Substitutions in a nanobody against a cyanobacterial repressor

The target was a transcriptional repressor from Cyanobacteriota, possibly just one domain of it. The site centred on a pair of strands in its C-terminal half, bordered by loops and the end of the chain. The structures and binding outcomes here are all computer predictions, judged by a model's score for the interface and never measured.

Target sequence: MGKPTRSQQQVLALLDRLNRPVSAREIYDHLSRESRIGMATVYRALDALRREGTIKVGVRANGEAAYSPLPLDRHYLHCLHCGCDIPLAACPLGHNLQPLDPAIPFTVYYHTLEFFGVCGDCQGVAS

Starting nanobody, numbered sequentially rather than by an antibody scheme: QVQLVESGGGLVQAGASLRLSCAASGSTFTFGPKTMGWYRQAPGKQRELVAAIVSKKDYKNYADSVKGRFTISRDRAKNMVYLQMNSLKPEDTAVYYCNFIDRPDGEPHYSWGQGTQVTVSS

Modelled complex:
Amino acid sequence: MGKPTRSQQQVLALLDRLNRPVSAREIYDHLSRESRIGMATVYRALDALRREGTIKVGVRANGEAAYSPLPLDRHYLHCLHCGCDIPLAACPLGHNLQPLDPAIPFTVYYHTLEFFGVCGDCQGVAS
Amino acid sequence: QVQLVESGGGLVQAGASLRLSCAASGSTFTFGPKTMGWYRQAPGKQRELVAAIVSKKDYKNYADSVKGRFTISRDRAKNMVYLQMNSLKPEDTAVYYCNFIDRPDGEPHYSWGQGTQVTVSS
Repeated sequence: MGKPTRSQQQVLALLDRLNRPVSAREIYDHLSRESRIGMATVYRALDALRREGTIKVGVRANGEAAYSPLPLDRHYLHCLHCGCDIPLAACPLGHNLQPLDPAIPFTVYYHTLEFFGVCGDCQGVAS
Repeated sequence: QVQLVESGGGLVQAGASLRLSCAASGSTFTFGPKTMGWYRQAPGKQRELVAAIVSKKDYKNYADSVKGRFTISRDRAKNMVYLQMNSLKPEDTAVYYCNFIDRPDGEPHYSWGQGTQVTVSS
């Protein structure tokens, strides 16, 4: 893996500015206003960045891929009853998140962590 | 969709107080339990959670670095969210963003305002 290409730099800078998950189409729509970049070039840049562990890739409910810069500590408690998301201020696993079994040869680029349950309001917490 | 407008930033000296306001509006904005929050981003750093206000009972969650100094609150009738910042320190210098979280596609989606600059001089 060499240094990032111009197109990879453009994609990374955009993702950092938007600071939210975005689709390849959205990335193309933004970048094509600023430069002569094609959709195929956007996909190639995203694939290279994904393989290098430079970006996080998620999947939307409609099956569309969504791309974001690697968040260090963006984790949530999701209430299945009311749909609210409670953001966590820090990762519960701490800052140095490597696989726990050193006998497994593996390099971790990122993890995702999300909790699903029911918030206090939806439980009707009385006491 | 949801439009968020922050105000109340400025330049203050260490130890001062500042109150940020966020107006939420939009034709698709629905009333009810919503997670709203304040995030901040200093130059060269990642955008980080400062405070969130959650559910219809306004449960509040704070970053450790601001607990006891900052208070988040909400006026549901005016669709306003506030951040009262007391005992400001130079490390609180950042662009502060109001935030709304929803899940239109099954992934958390952040709606951000334009941000308001807070600068704390020593």

At the start, the nanobody's three binding loops, CDR1 to CDR3, converged on the target stretch from C84 to P87. CDR2 also reached target D121, CDR3 spread over target R60, Y76 and H78, and the framework touched target N19 and A89.

The first mutant combined T to K at position 35 with A to D at position 52, and predicted affinity fell steeply. T35 in CDR1 had hydrogen-bonded to the backbone of target D85, while A52 in CDR2 lay against target P87. No reliable pose emerged, perhaps because these snug positions could not accommodate charged side chains.

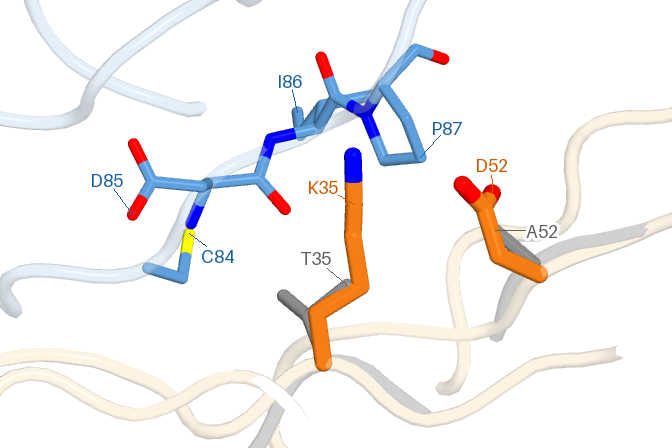
T to K at position 35 and A to D at position 52, overlaid on the earlier pose near target D85 and P87, with old side chains gray, new ones orange and target residues blue. These views use one predicted model apiece and draw its polar contacts as dashes; the description keeps to bonds found in a majority of the models.

Pairing T to K at position 35 with P to G at position 108 was far inferior by the score. Again the complex could not be placed confidently. The shared lysine was a suspect, though glycine also removed the CDR3 proline that had rested on target Y76.

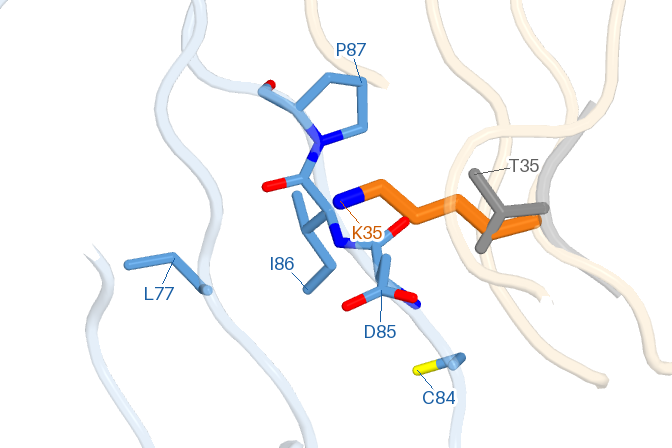
T to K at position 35, overlaid on the earlier pose beside target C84 to P87.

With V to S at position 54, S to G at position 55 and Y to M at position 110, predicted affinity rose, making this the running best. The smaller CDR2 residues only grazed the target, giving up packing on its C84 and I86 and a hydrogen bond to its D121. In CDR3, M110 kept the tyrosine's contact with target R74 but not Y76, against which nanobody I101 now packed. These mostly lost contacts do not readily explain the gain.

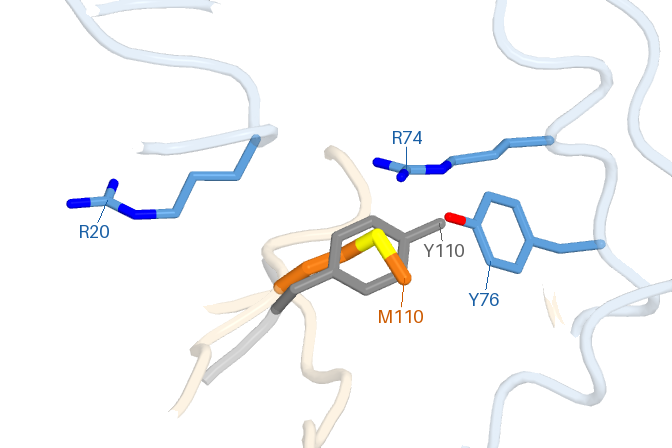
Y to M at position 110, with target R20, R74 and Y76.

Adding Y to W at position 59 and I to L at position 101 was superior by the score, and both were carried forward. The CDR2 tyrosine had leaned on target I86; tryptophan instead covered target G120 and V125 to S127 and hydrogen-bonded to D121. Leucine kept isoleucine's partners, target Y76, D85 and P87. The broad indole plausibly helped by engaging the target's tail, though it was not tested alone.

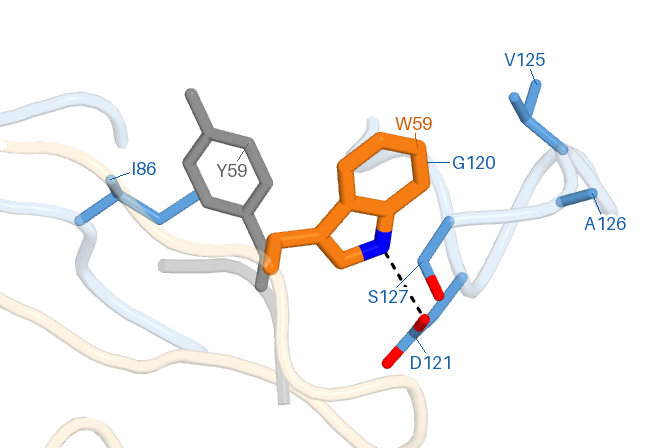
Y to W at position 59, with target I86, G120, D121 and V125 to S127.

Next came A to F at position 52, D to E at position 105 and E to W at position 107, which lowered predicted affinity sharply. In CDR3, E105 kept the salt bridge to target R60 but lost the backbone bond to A61, and W107 spread from target V59 onto P21, G58 and A66. F52 reached target I86 as well as P87, yet nanobody L49 and N61 both lost hold of that proline, suggesting that the ring crowded them off.

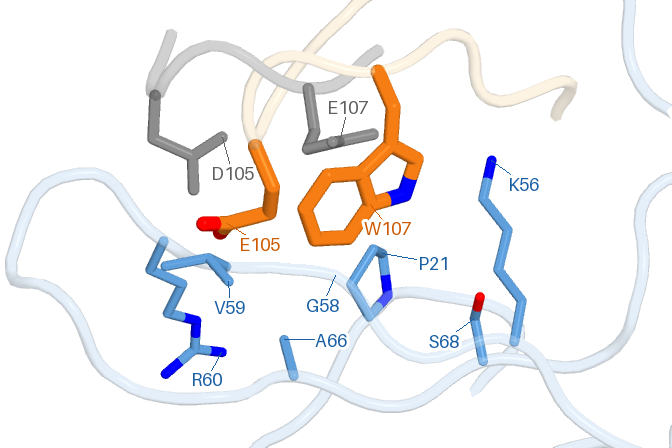
E to W at position 107 and D to E at position 105, with target P21, V59, R60 and A66.

K to Y at position 57 with D to R at position 102 was much inferior by the score. In CDR2, tyrosine preserved the backbone bonds to target D121 and S127 but lacked lysine's bond to the V125 backbone. In CDR3, D102 had only brushed target D85, and arginine found no steady partner. Losing a positive charge beside target D121 may have contributed.

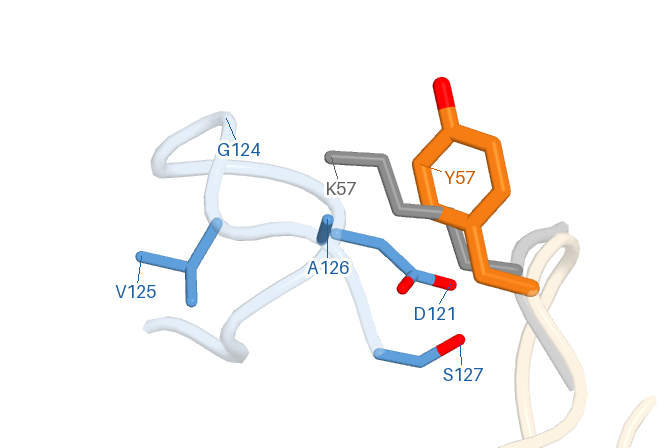
K to Y at position 57, with target D121 and G124 to S127.

Predicted affinity also dropped heavily with F to V at position 29, K to G at position 57 and M to E at position 110. No dependable pose was found. F29 in CDR1 had made no steady contact, so likelier causes were losing the lysine's grip on the target's tail or putting a charge where methionine had packed on target R74 and Y76.

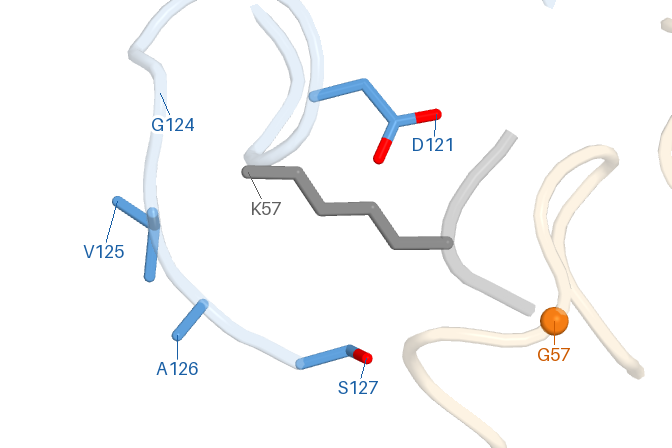
K to G at position 57, overlaid on the earlier pose near target D121 and V125 to S127.

A mutant bearing T to Y at position 35, K to S at position 57 and L to V at position 101 was far inferior by the score. V101 kept leucine's partners, and S57 bonded to target D121 but not to the tail. Y35 traded the bond to the target D85 backbone for packing on I86 and P87. The pose shifted and nanobody L49 and A52 left target P87, possibly displaced by the tyrosine.

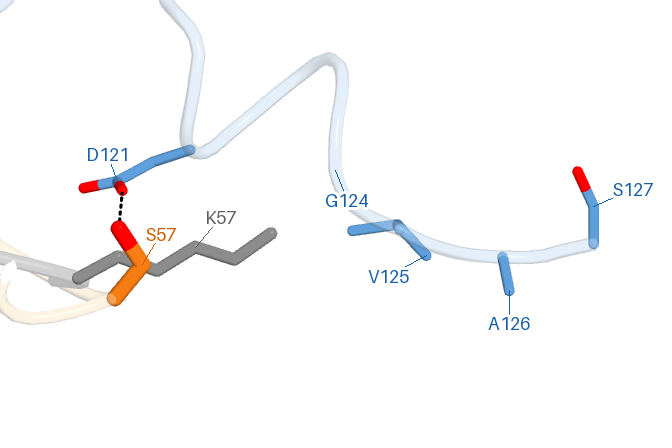
K to S at position 57, with target D121 and G124 to S127.

G to S at position 32, W to Y at position 59 and H to E at position 109 left predicted affinity about level, and the running best stood. Position 32 in CDR1 had no steady contact either way, and Y59 returned to target I86. E109 in CDR3, where histidine had skimmed target R20, took over the salt bridge to target R60 from nanobody D105. Tryptophan thus seemed dispensable, at least in this combination.

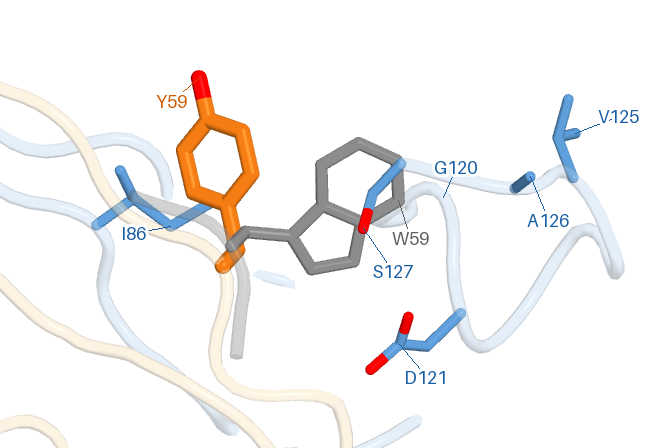
W to Y at position 59, with target I86, D121 and V125 to S127.

Combining N to F at position 61 with D to N at position 105 brought a large fall in predicted affinity and no trustworthy pose. Phenylalanine could not supply the CDR2 asparagine's hydrogen bond to the target P87 backbone, and N105 lacked the charge that had paired with target R60. Either could have mattered.

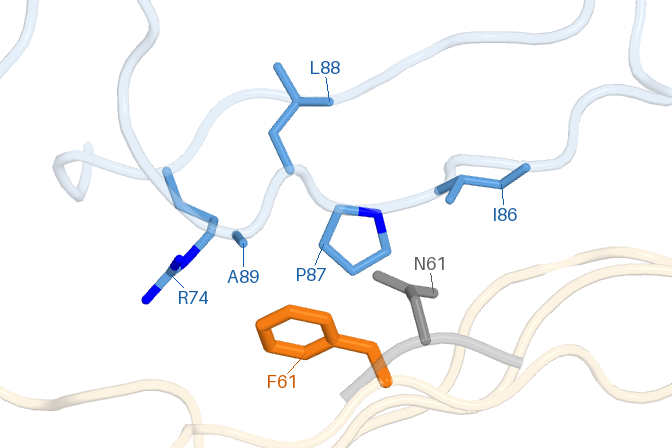
N to F at position 61, overlaid on the earlier pose near target I86 to A89.

K to R at position 57 with E to P at position 107 was inferior by the score. Arginine retained the charge and the contact with target D121, but the bonds to target V125 and S127 disappeared. Proline lay on target R60, without glutamate's bond to the V59 backbone. Positive charge alone may therefore not suffice at position 57.

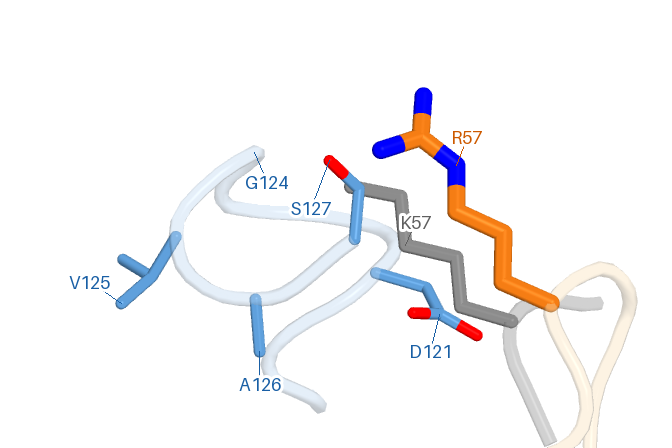
K to R at position 57, with target D121 and V125 to S127.

For T to A at position 35, W to Y at position 59 and M to E at position 110, predicted affinity fell a long way. The pose was unresolved. Y59 had been tolerated before, so suspicion fell on losing the threonine hydroxyl that bonded to target D85, or on the glutamate replacing methionine's packing.

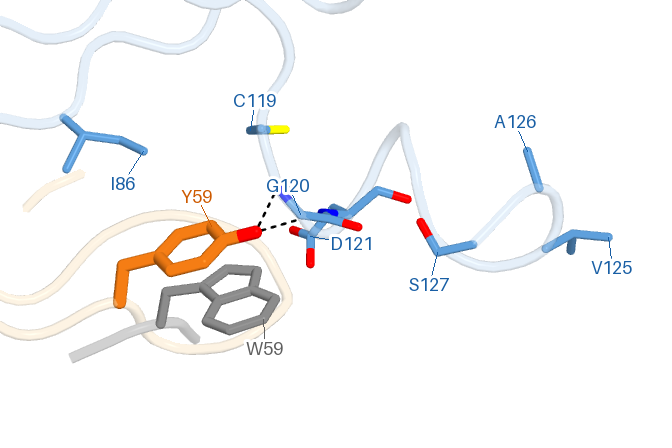
W to Y at position 59, with target I86, G120, D121 and V125 to S127.

S to D at position 54, R to M at position 103 and D to E at position 105 proved much inferior by the score. R103 in CDR3 had bonded to target H78 and formed salt bridges with D85 and E114, and S54 had lain on target I86. The new pose was too uncertain to interpret, but the added negative charge may have suited this acidic patch poorly.

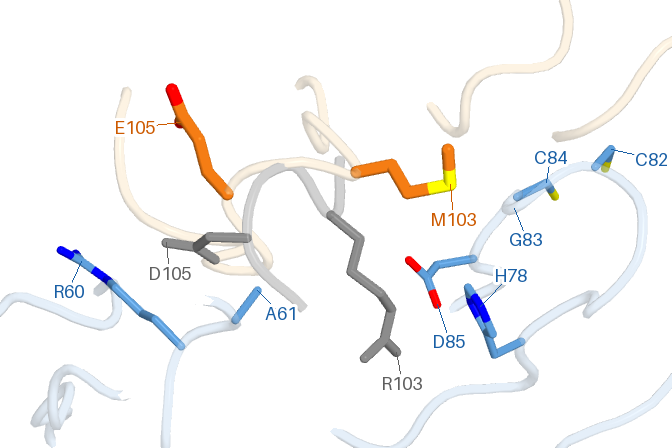
R to M at position 103 and D to E at position 105, overlaid on the earlier pose near target R60, H78 and D85.

Predicted affinity declined steeply with D to V at position 102, R to V at position 103 and M to L at position 110. No convincing complex emerged. Two adjacent valines may have reshaped CDR3, and neither could hydrogen-bond to target H78 or D85 as a polar side chain might.

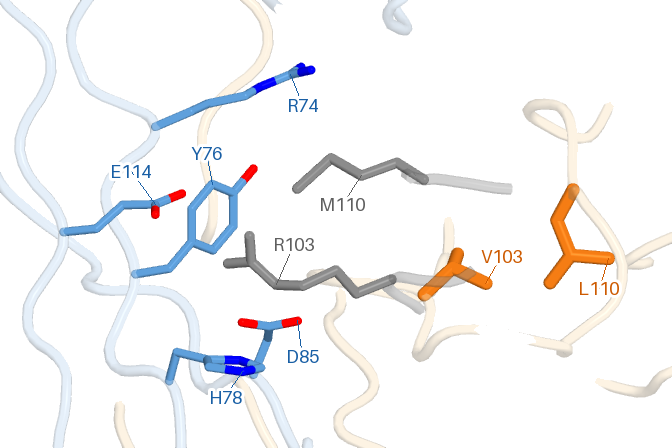
R to V at position 103 and M to L at position 110, overlaid on the earlier pose near target R74, Y76, H78 and D85.

R to I at position 103 with P to R at position 108 was inferior by the score. R108 stayed on target Y76 and inherited the salt bridges to D85 and E114, while I103 merely packed on D85. The bond to target H78 vanished and nanobody L101 left target P87, so relocating the charge apparently did not compensate.

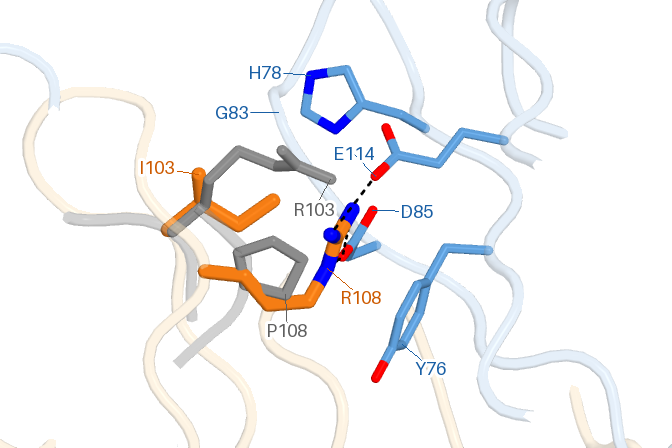
R to I at position 103 and P to R at position 108, with target Y76, H78, D85 and E114.

With S to I at position 54 and L to I at position 101, predicted affinity fell markedly. I101 kept leucine's partners and I54 added target C84 to I86, but the pose moved, breaking nanobody N61's bond to target P87. Since earlier running bests had carried I101, bulk at position 54 was the likelier cause.

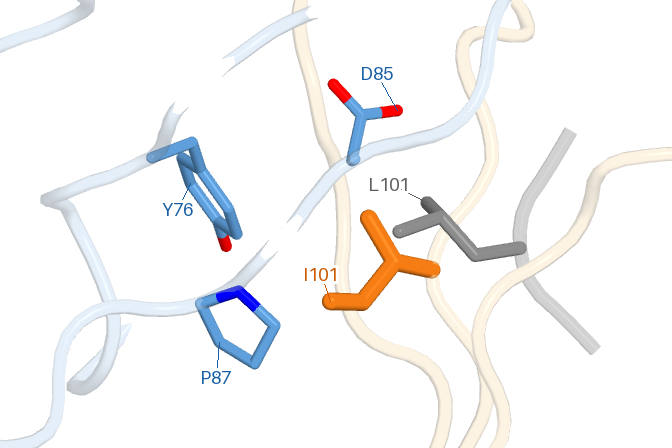
L to I at position 101, with target Y76, D85 and P87.

T to R at position 35 with P to R at position 108 was far inferior by the score and gave no credible pose. R108 had previously allowed a modelled complex, which points toward the long arginine replacing threonine against target D85 and P87.

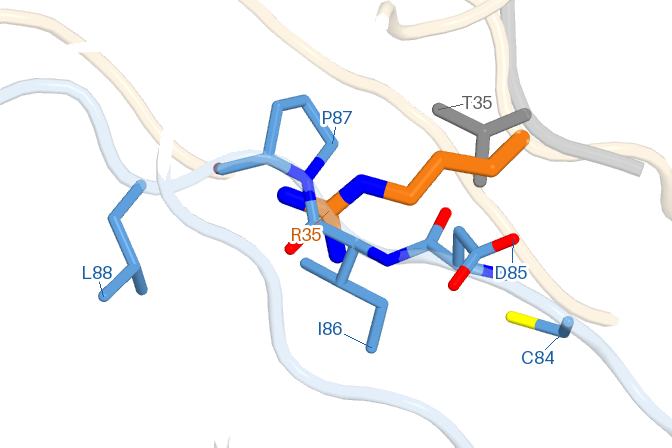
T to R at position 35, overlaid on the earlier pose beside target C84 to L88.

R to N at position 103 with P to M at position 108 raised predicted affinity, and both were kept. Asparagine gave up arginine's salt bridges and contact with target H78, hydrogen-bonding instead to target D85 and the G83 backbone. Methionine extended proline's packing from target Y76 onto D85. Nanobody D105 let go of target R60 and A61, while E107 bonded to the A61 backbone. Short hydrogen bonds with adjacent packing seem to have outweighed the lost ion pairs, though neither substitution was isolated.

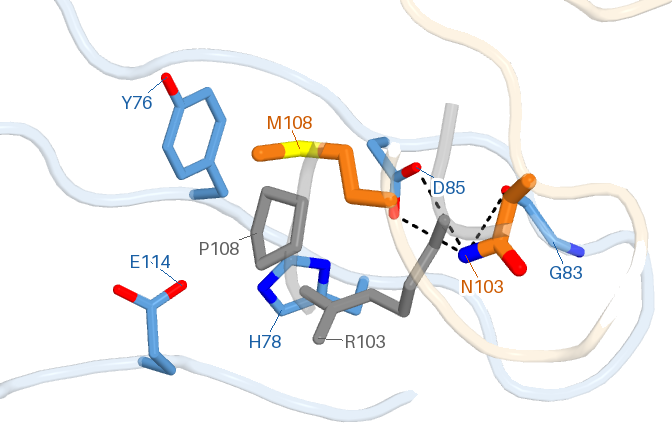
R to N at position 103 and P to M at position 108, with target Y76, H78, G83, D85 and E114.

That mutant was the best overall, far superior to the start by the score and with a confidently predicted interface. Its new residues were S54, G55, W59, L101, N103, M108 and M110.

Final sequence: QVQLVESGGGLVQAGASLRLSCAASGSTFTFGPKTMGWYRQAPGKQRELVAAISGKKDWKNYADSVKGRFTISRDRAKNMVYLQMNSLKPEDTAVYYCNFLDNPDGEMHMSWGQGTQVTVSS

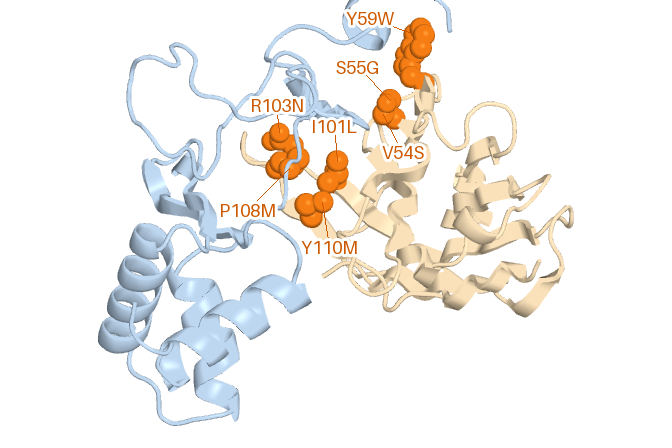
The final complex, with the target pale blue, the nanobody pale orange and side chains that differ from the start as orange spheres.

The predictions favor a binder that fits closely around target D85 to P87. Nanobody T35 and N61 supply compact hydrogen bonds to that backbone, while L49, A52 and L101 surround the proline, with a small S54 against target I86. Toward target D121 and the tail, they favor K57 and W59, although tyrosine can serve at 59. In CDR3 they favor a polar residue at 103, with asparagine in the best design, and flexible methionines at 108 and 110, against target Y76 and R20 respectively.

Substitutions always came in groups, so the cautions are inferences. The predictions argue against replacing nanobody T35, K57 or N61, bulky or acidic residues at 52 and 54, a hydrophobic residue at 103, and glutamate at 110. Extra contacts and salt bridges were not enough when the fit around target P87 was disturbed.